Interviewer: What is the target?

Designer: A flavodoxin from Bacillaceae, a small electron-carrying protein. The site combines acidic side chains with exposed hydrophobic ones, mostly on loops.

Interviewer: The target sequence is MANVLVLYASLTGSTEIMAETMTEHLTAQGHDVTYKSFDLDPIEAKRLEEFDVILFGSYSWDDDIPFEVEDFYEDMEEVDLTGKAVGVFGSCDSYYDIYGPALDTLASRATEQNATVYEEKLKFELEPDDENLKHGKTFVDAVLNLASN

The starting 90-residue minibinder is VSREEEKRRKLRRQVKLLLELLKRRLESYREDVDERRDDEDDREVADALEKTYDEHYEVVEDKDASSDDLREIYKEIKIQLRELIRRARQ

How do they meet?

Designer: Binder helices 1 and 3 lie against target Leu11, Trp61 and Phe67, with lysines and arginines reaching the surrounding acids. All structures and binding effects here are computed estimates, untested by experiment.

Interviewer: For the first trial, should I expect L17M/L21V/R71K to leave binding intact, or change it?

Designer: Change it, for the better, by prediction. Binder Met17 packs on target Trp61 and Asp62 as leucine did, Lys71 keeps arginine's contact with target Phe67, and Val21 makes no steady contact. Binder Leu81 gains target Leu11, but contacts are also lost, so the gain has no clear explanation. This becomes the working design.

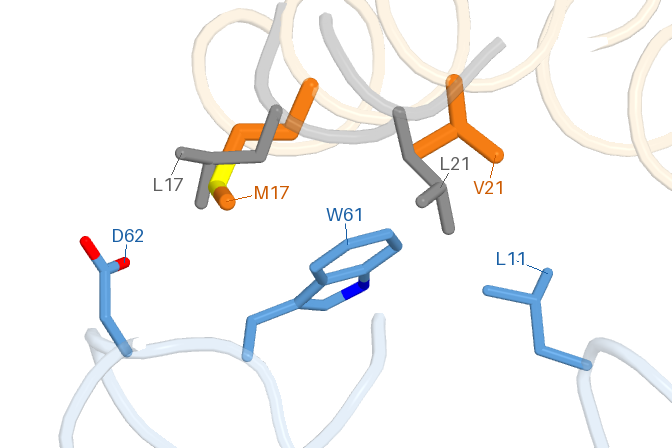
L17M and L21V near target Leu11, Trp61 and Asp62, with old side chains gray, new ones orange and target residues blue. The close-ups each come from a single predicted structure, whose polar contacts are dashed; the text goes by what most predictions agree on, which may be fewer bonds.

Interviewer: I'm planning to introduce E44R/S67F. What happens to binding?

Designer: Predicted binding increases. Binder position 44, on helix 2, touches the target neither before nor after. On helix 3, Ser67 made no steady contact, whereas the new phenylalanine packs on the target's own Phe67. Covering that exposed ring is the likelier benefit. Both mutations carry forward.

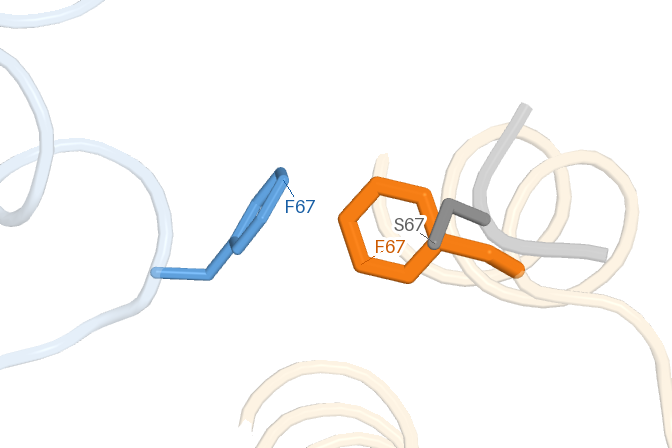
Binder mutation S67F beside target Phe67.

Interviewer: I only have budget for variants that improve binding. Does R13L/R82Y qualify?

Designer: It doesn't; predicted binding drops sharply. Binder Arg13 and Arg82 formed salt bridges with target Asp63 and Glu16. Leu13 makes no steady contact, while Tyr82 hydrogen-bonds to the backbone of target Ser10 and packs nearby. The pose shifts, suggesting these contacts poorly replace the charge pairs. Neither mutation stays.

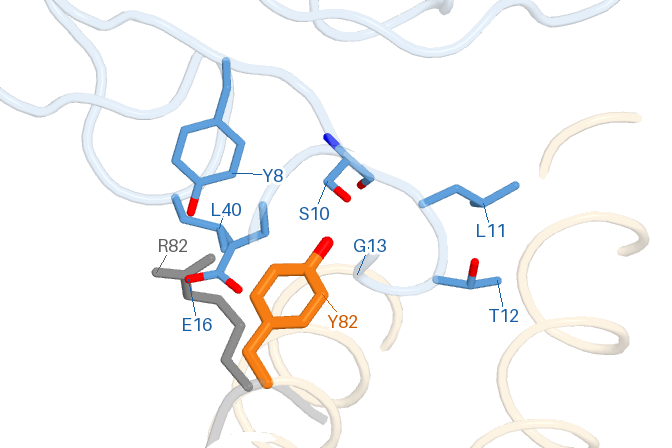
R82Y near target Ser10, Gly13, Glu16 and Leu40.

Interviewer: Does Q14I/R24M/I85T reduce binding?

Designer: Yes, the predicted reduction is large. Binder Gln14, on helix 1, hydrogen-bonded to target Asp63 and the backbone of Ile65 and Phe67. Isoleucine packs against the loop but cannot make those bonds. Binder Met24 also loses arginine's contact with target Tyr95, and Thr85 only grazes target Thr12, where isoleucine packed. Any of these could contribute, and all are dropped.

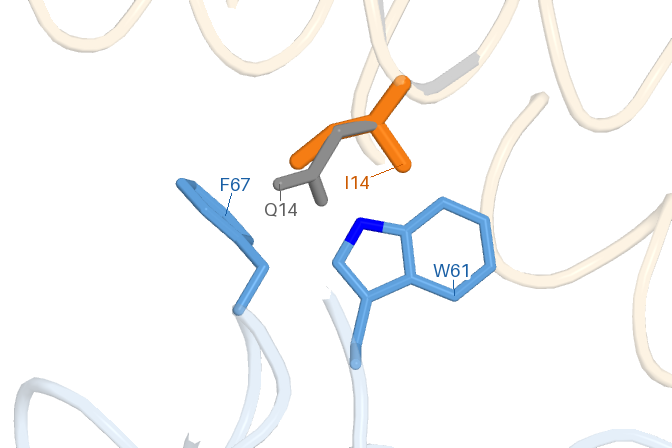
Q14I beside target Trp61 and Phe67.

Interviewer: Would V60A/K75Y leave binding intact, or change it?

Designer: The models expect a change for the better. Binder position 60, on helix 2, stays out of contact. Lys75 on helix 3 had no steady partner, but tyrosine packs on target Phe67 and Glu68, plausibly extending the aromatic cluster there. Both join the working design.

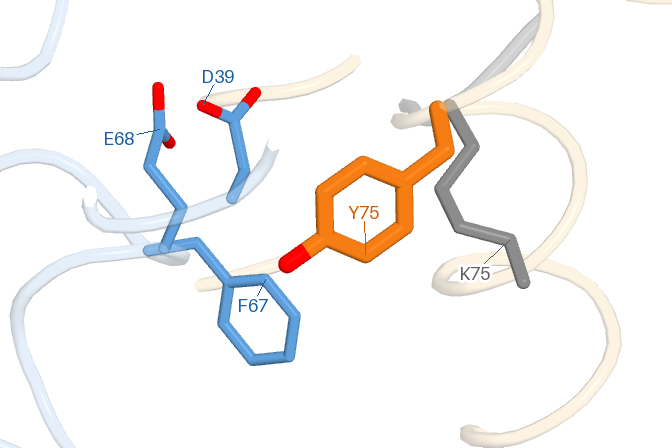
K75Y near target Asp39, Phe67 and Glu68.

Interviewer: What happens if I introduce Q14F/E31R?

Designer: Predicted binding decreases steeply. Binder Phe14 packs on target Tyr59, Trp61 and Phe67, but glutamine's backbone hydrogen bonds vanish. The pose shifts, and binder Leu18 loses target Leu11 and Trp61. Binder position 31 makes no contact either way, so I suspect the bulky ring. The working design stands.

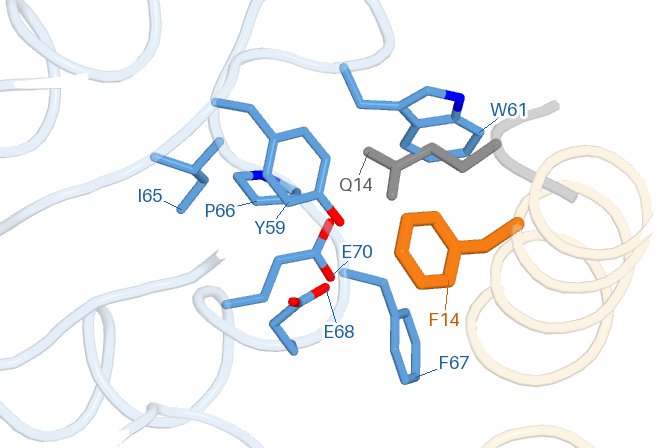
Q14F among target Tyr59, Trp61, Ile65 and Phe67.

Interviewer: Does K71R/K78A qualify as an improvement?

Designer: It doesn't; computed binding goes down. Either residue at binder position 71 packs on target Phe67. Binder Lys78, however, bridged target Asp39 and Glu68 from helix 3, and alanine only packs on target Leu11. Binder Tyr74 also loses its hold on target Glu68. Leaving two acids without their lysine probably hurts, and both lysines stay.

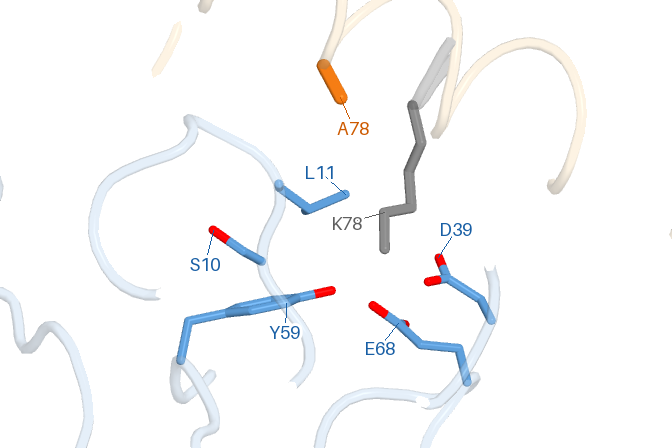
K78A near target Leu11, Asp39 and Glu68.

Interviewer: Does L18M/Y75F reduce binding?

Designer: Yes, by prediction it does. Binder Met18 keeps target Leu11 but loses Trp61. Binder Phe75 packs on target Asp39 and Leu40, where tyrosine lay on Phe67 and Glu68. The pose shifts, and binder Tyr74 loses its hydrogen bond to target Tyr59. Even conservative swaps seem to disturb the fit, so neither is kept.

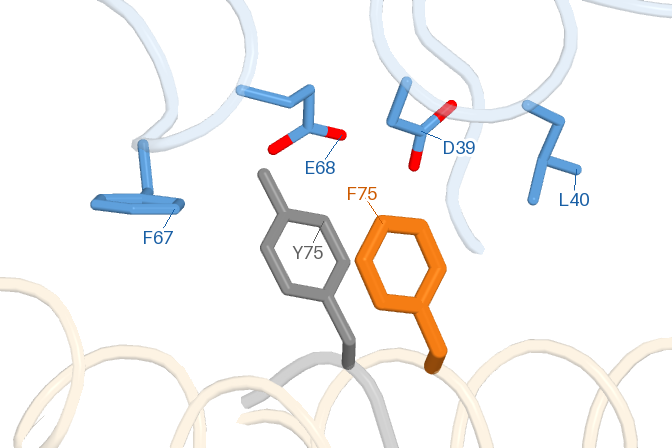
Y75F near target Asp39, Leu40, Phe67 and Glu68.

Interviewer: Should I expect Q14F/D47R/K78L to change binding?

Designer: Yes, the prediction is much worse. Binder Phe14 packs on target Trp61 and Phe67 without glutamine's hydrogen bonds, and Leu78 touches target Asp39 without balancing its charge. Binder position 47, on helix 2, remains out of contact. Two polar anchors go together, likely explaining why the variant is set aside.

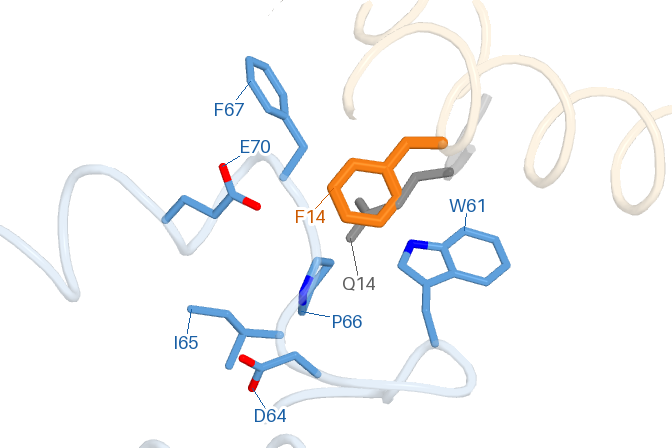
Q14F near target Trp61, Ile65, Pro66 and Phe67.

Interviewer: Suppose I introduce V1M/R3K/Q80D. What happens?

Designer: Predicted binding stays about level. None of these binder positions has a steady target contact before or after, which fits the result, although binder Tyr74 gains a hydrogen bond to the backbone of target Phe67. The working design is unchanged.

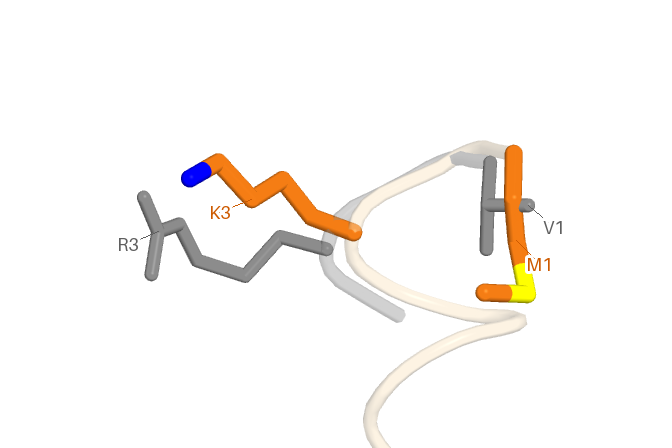
V1M and R3K, with no target residue close enough to draw.

Interviewer: Would R3K/Q14F/K78L earn a place in my budget?

Designer: No, modelled binding falls a long way. Binder position 3 still has no partner. Phe14 retains only target Trp61 from glutamine's contacts, and Leu78 packs on target Asp39 and Glu68 without salt bridges. Binder Arg82 picks up target Asp39, apparently too little compensation. Nothing carries forward.

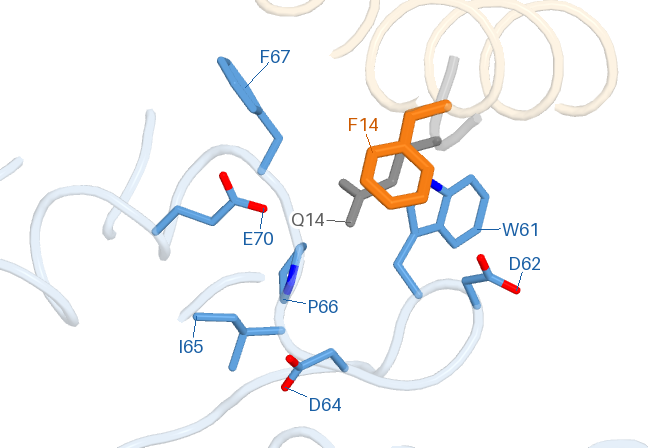
Q14F near target Trp61, Asp64, Pro66 and Phe67.

Interviewer: Does V1M/Q14F/D32R reduce binding?

Designer: Yes, predicted binding declines. Binder positions 1 and 32 stay out of contact. Phe14 packs on target Tyr59, Trp61, Pro66 and Phe67, yet the backbone hydrogen bonds disappear and the pose shifts. With binder Lys78 retained, this suggests that ring packing cannot replace glutamine's bonds. The mutations are discarded.

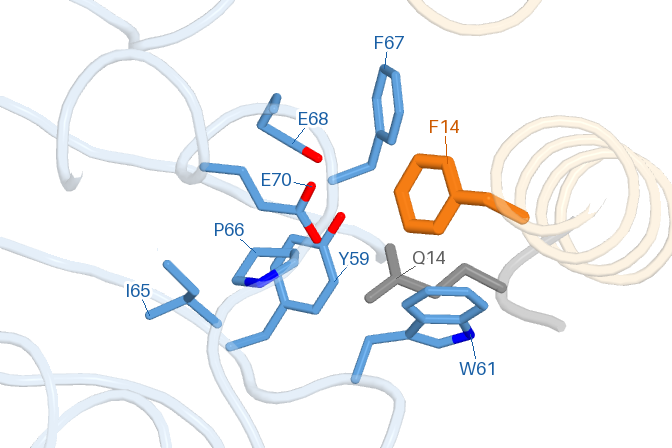
Q14F among target Tyr59, Trp61, Pro66 and Phe67.

Interviewer: Will Q14H/K78L leave binding intact, or change it?

Designer: Change it, for the worse, in the models. Binder His14 packs on target Trp61 and Pro66 but, although polar, doesn't reproduce the backbone bonds, perhaps because its ring places donor and acceptor differently. Binder Leu78 hardly reaches lysine's former partners, and Arg82 trades target Glu16 for Asp39. The working design holds.

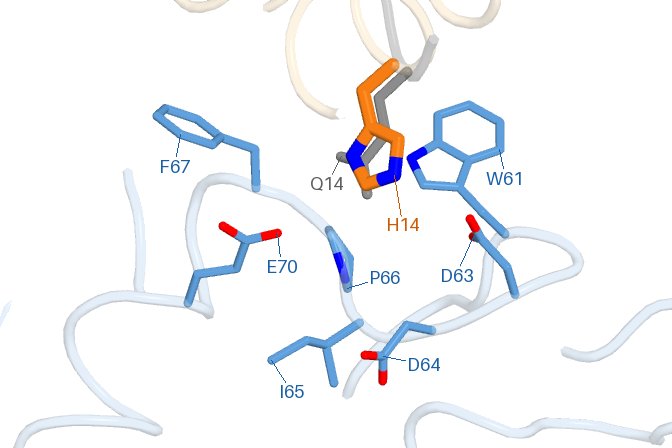
Q14H near target Trp61, Ile65, Pro66 and Phe67.

Interviewer: I'm planning K7E/V21L. What happens to binding?

Designer: It is predicted to decrease. Binder Lys7, early in helix 1, formed a salt bridge with target Glu74; glutamate has no steady contact and brings negative charge toward an acidic surface. Binder Val21 packs on target Trp61 in the working design, whereas leucine packs on target Leu11. Charge reversal is a plausible cause, though not isolated. Both are left out.

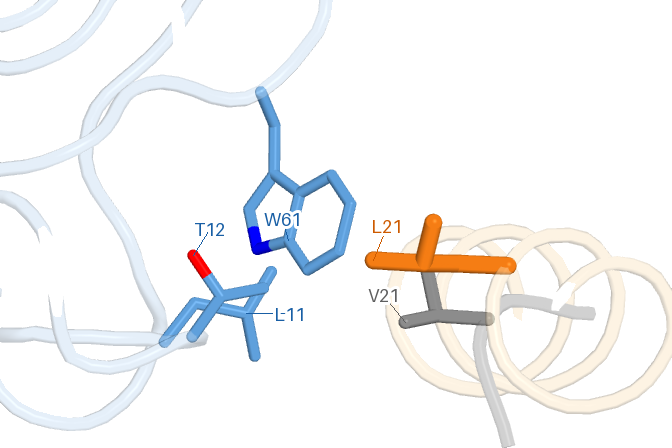
V21L near target Leu11, Thr12 and Trp61.

Interviewer: Does D42A/K78L/I85A qualify for my budget?

Designer: It doesn't; expected binding goes down. Binder position 42, on helix 2, has no contact either way. Leu78 packs on target Asp39 but forfeits both of lysine's salt bridges, and Ala85 only brushes target Thr12, where isoleucine packed. Helix 3 probably loses both charge pairing and fit, so none is retained.

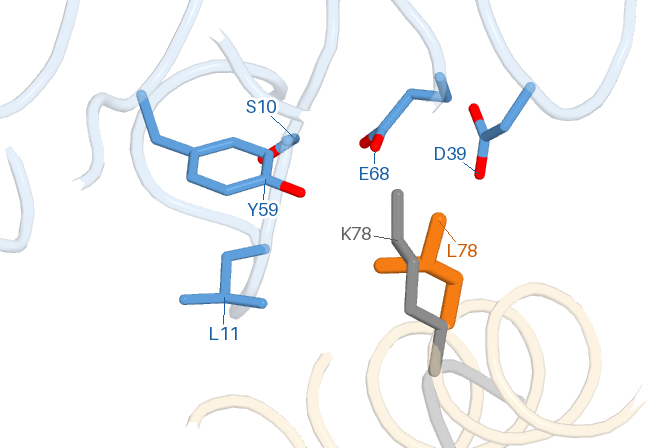
K78L near target Leu11, Asp39 and Glu68.

Interviewer: Does Q14N/L18K reduce binding?

Designer: Yes, the prediction is far worse, and no reliable pose emerges, so new contacts can't be described. Asparagine at binder position 14 keeps the amide but may be too short to reach the target backbone. Lys18 puts a charge where leucine packed on target Leu11 and Trp61. Either could be responsible, and neither is kept.

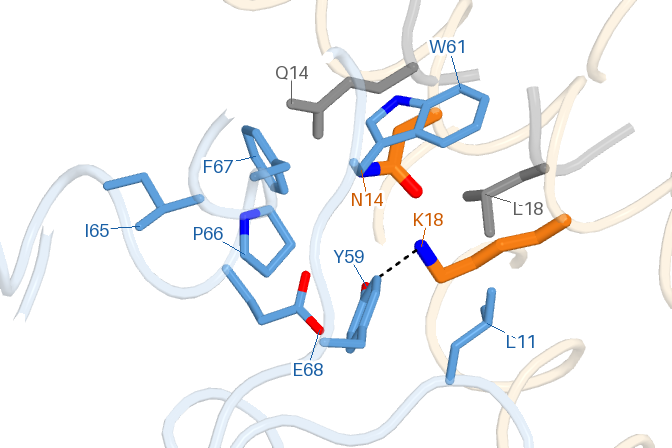
Q14N and L18K near target Leu11, Trp61, Ile65 and Phe67.

Interviewer: Which design is best overall?

Designer: The one carrying L17M/L21V/E44R/V60A/S67F/R71K/K75Y. It is predicted to bind far better than the start, with a confidently modelled interface.

Its sequence is VSREEEKRRKLRRQVKMLLEVLKRRLESYREDVDERRDDEDDRRVADALEKTYDEHYEVAEDKDASFDDLKEIYYEIKIQLRELIRRARQ

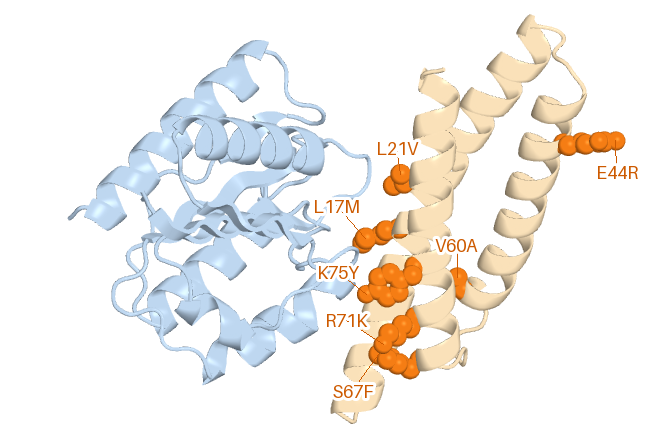
The final complex, with the target pale blue, the binder pale orange and side chains that differ from the start as orange spheres.

Interviewer: What does this target want from a binder?

Designer: The predictions favor glutamine at binder position 14, hydrogen-bonded to the backbone of target Ile65 and Phe67. Every variant replacing it fares worse, though each carries other mutations too.

Around it, they favor hydrophobic packing. Binder Met17, Leu18 and Val21 cover target Trp61, Leu18 and Leu81 meet target Leu11, and Ile85 rests on target Thr12. Binder Leu11, Phe67, Lys71, Tyr74 and Tyr75 surround target Phe67, with Tyr74 also hydrogen-bonding to target Tyr59 and Glu68.

They also favor positive side chains facing the target's acids: binder Lys78 with Asp39 and Glu68, Lys7 with Glu74, Lys10 with Asp64 and Glu70, Arg13 with Asp64, Arg82 with Glu16, and Arg89 with Glu127.

They argue against trading salt bridges or backbone hydrogen bonds for hydrophobic contact, reversing the charge at binder position 7, or putting a charge at 18. Aromatic rings look most useful at binder positions 67 and 75, where they add packing without displacing an existing bond.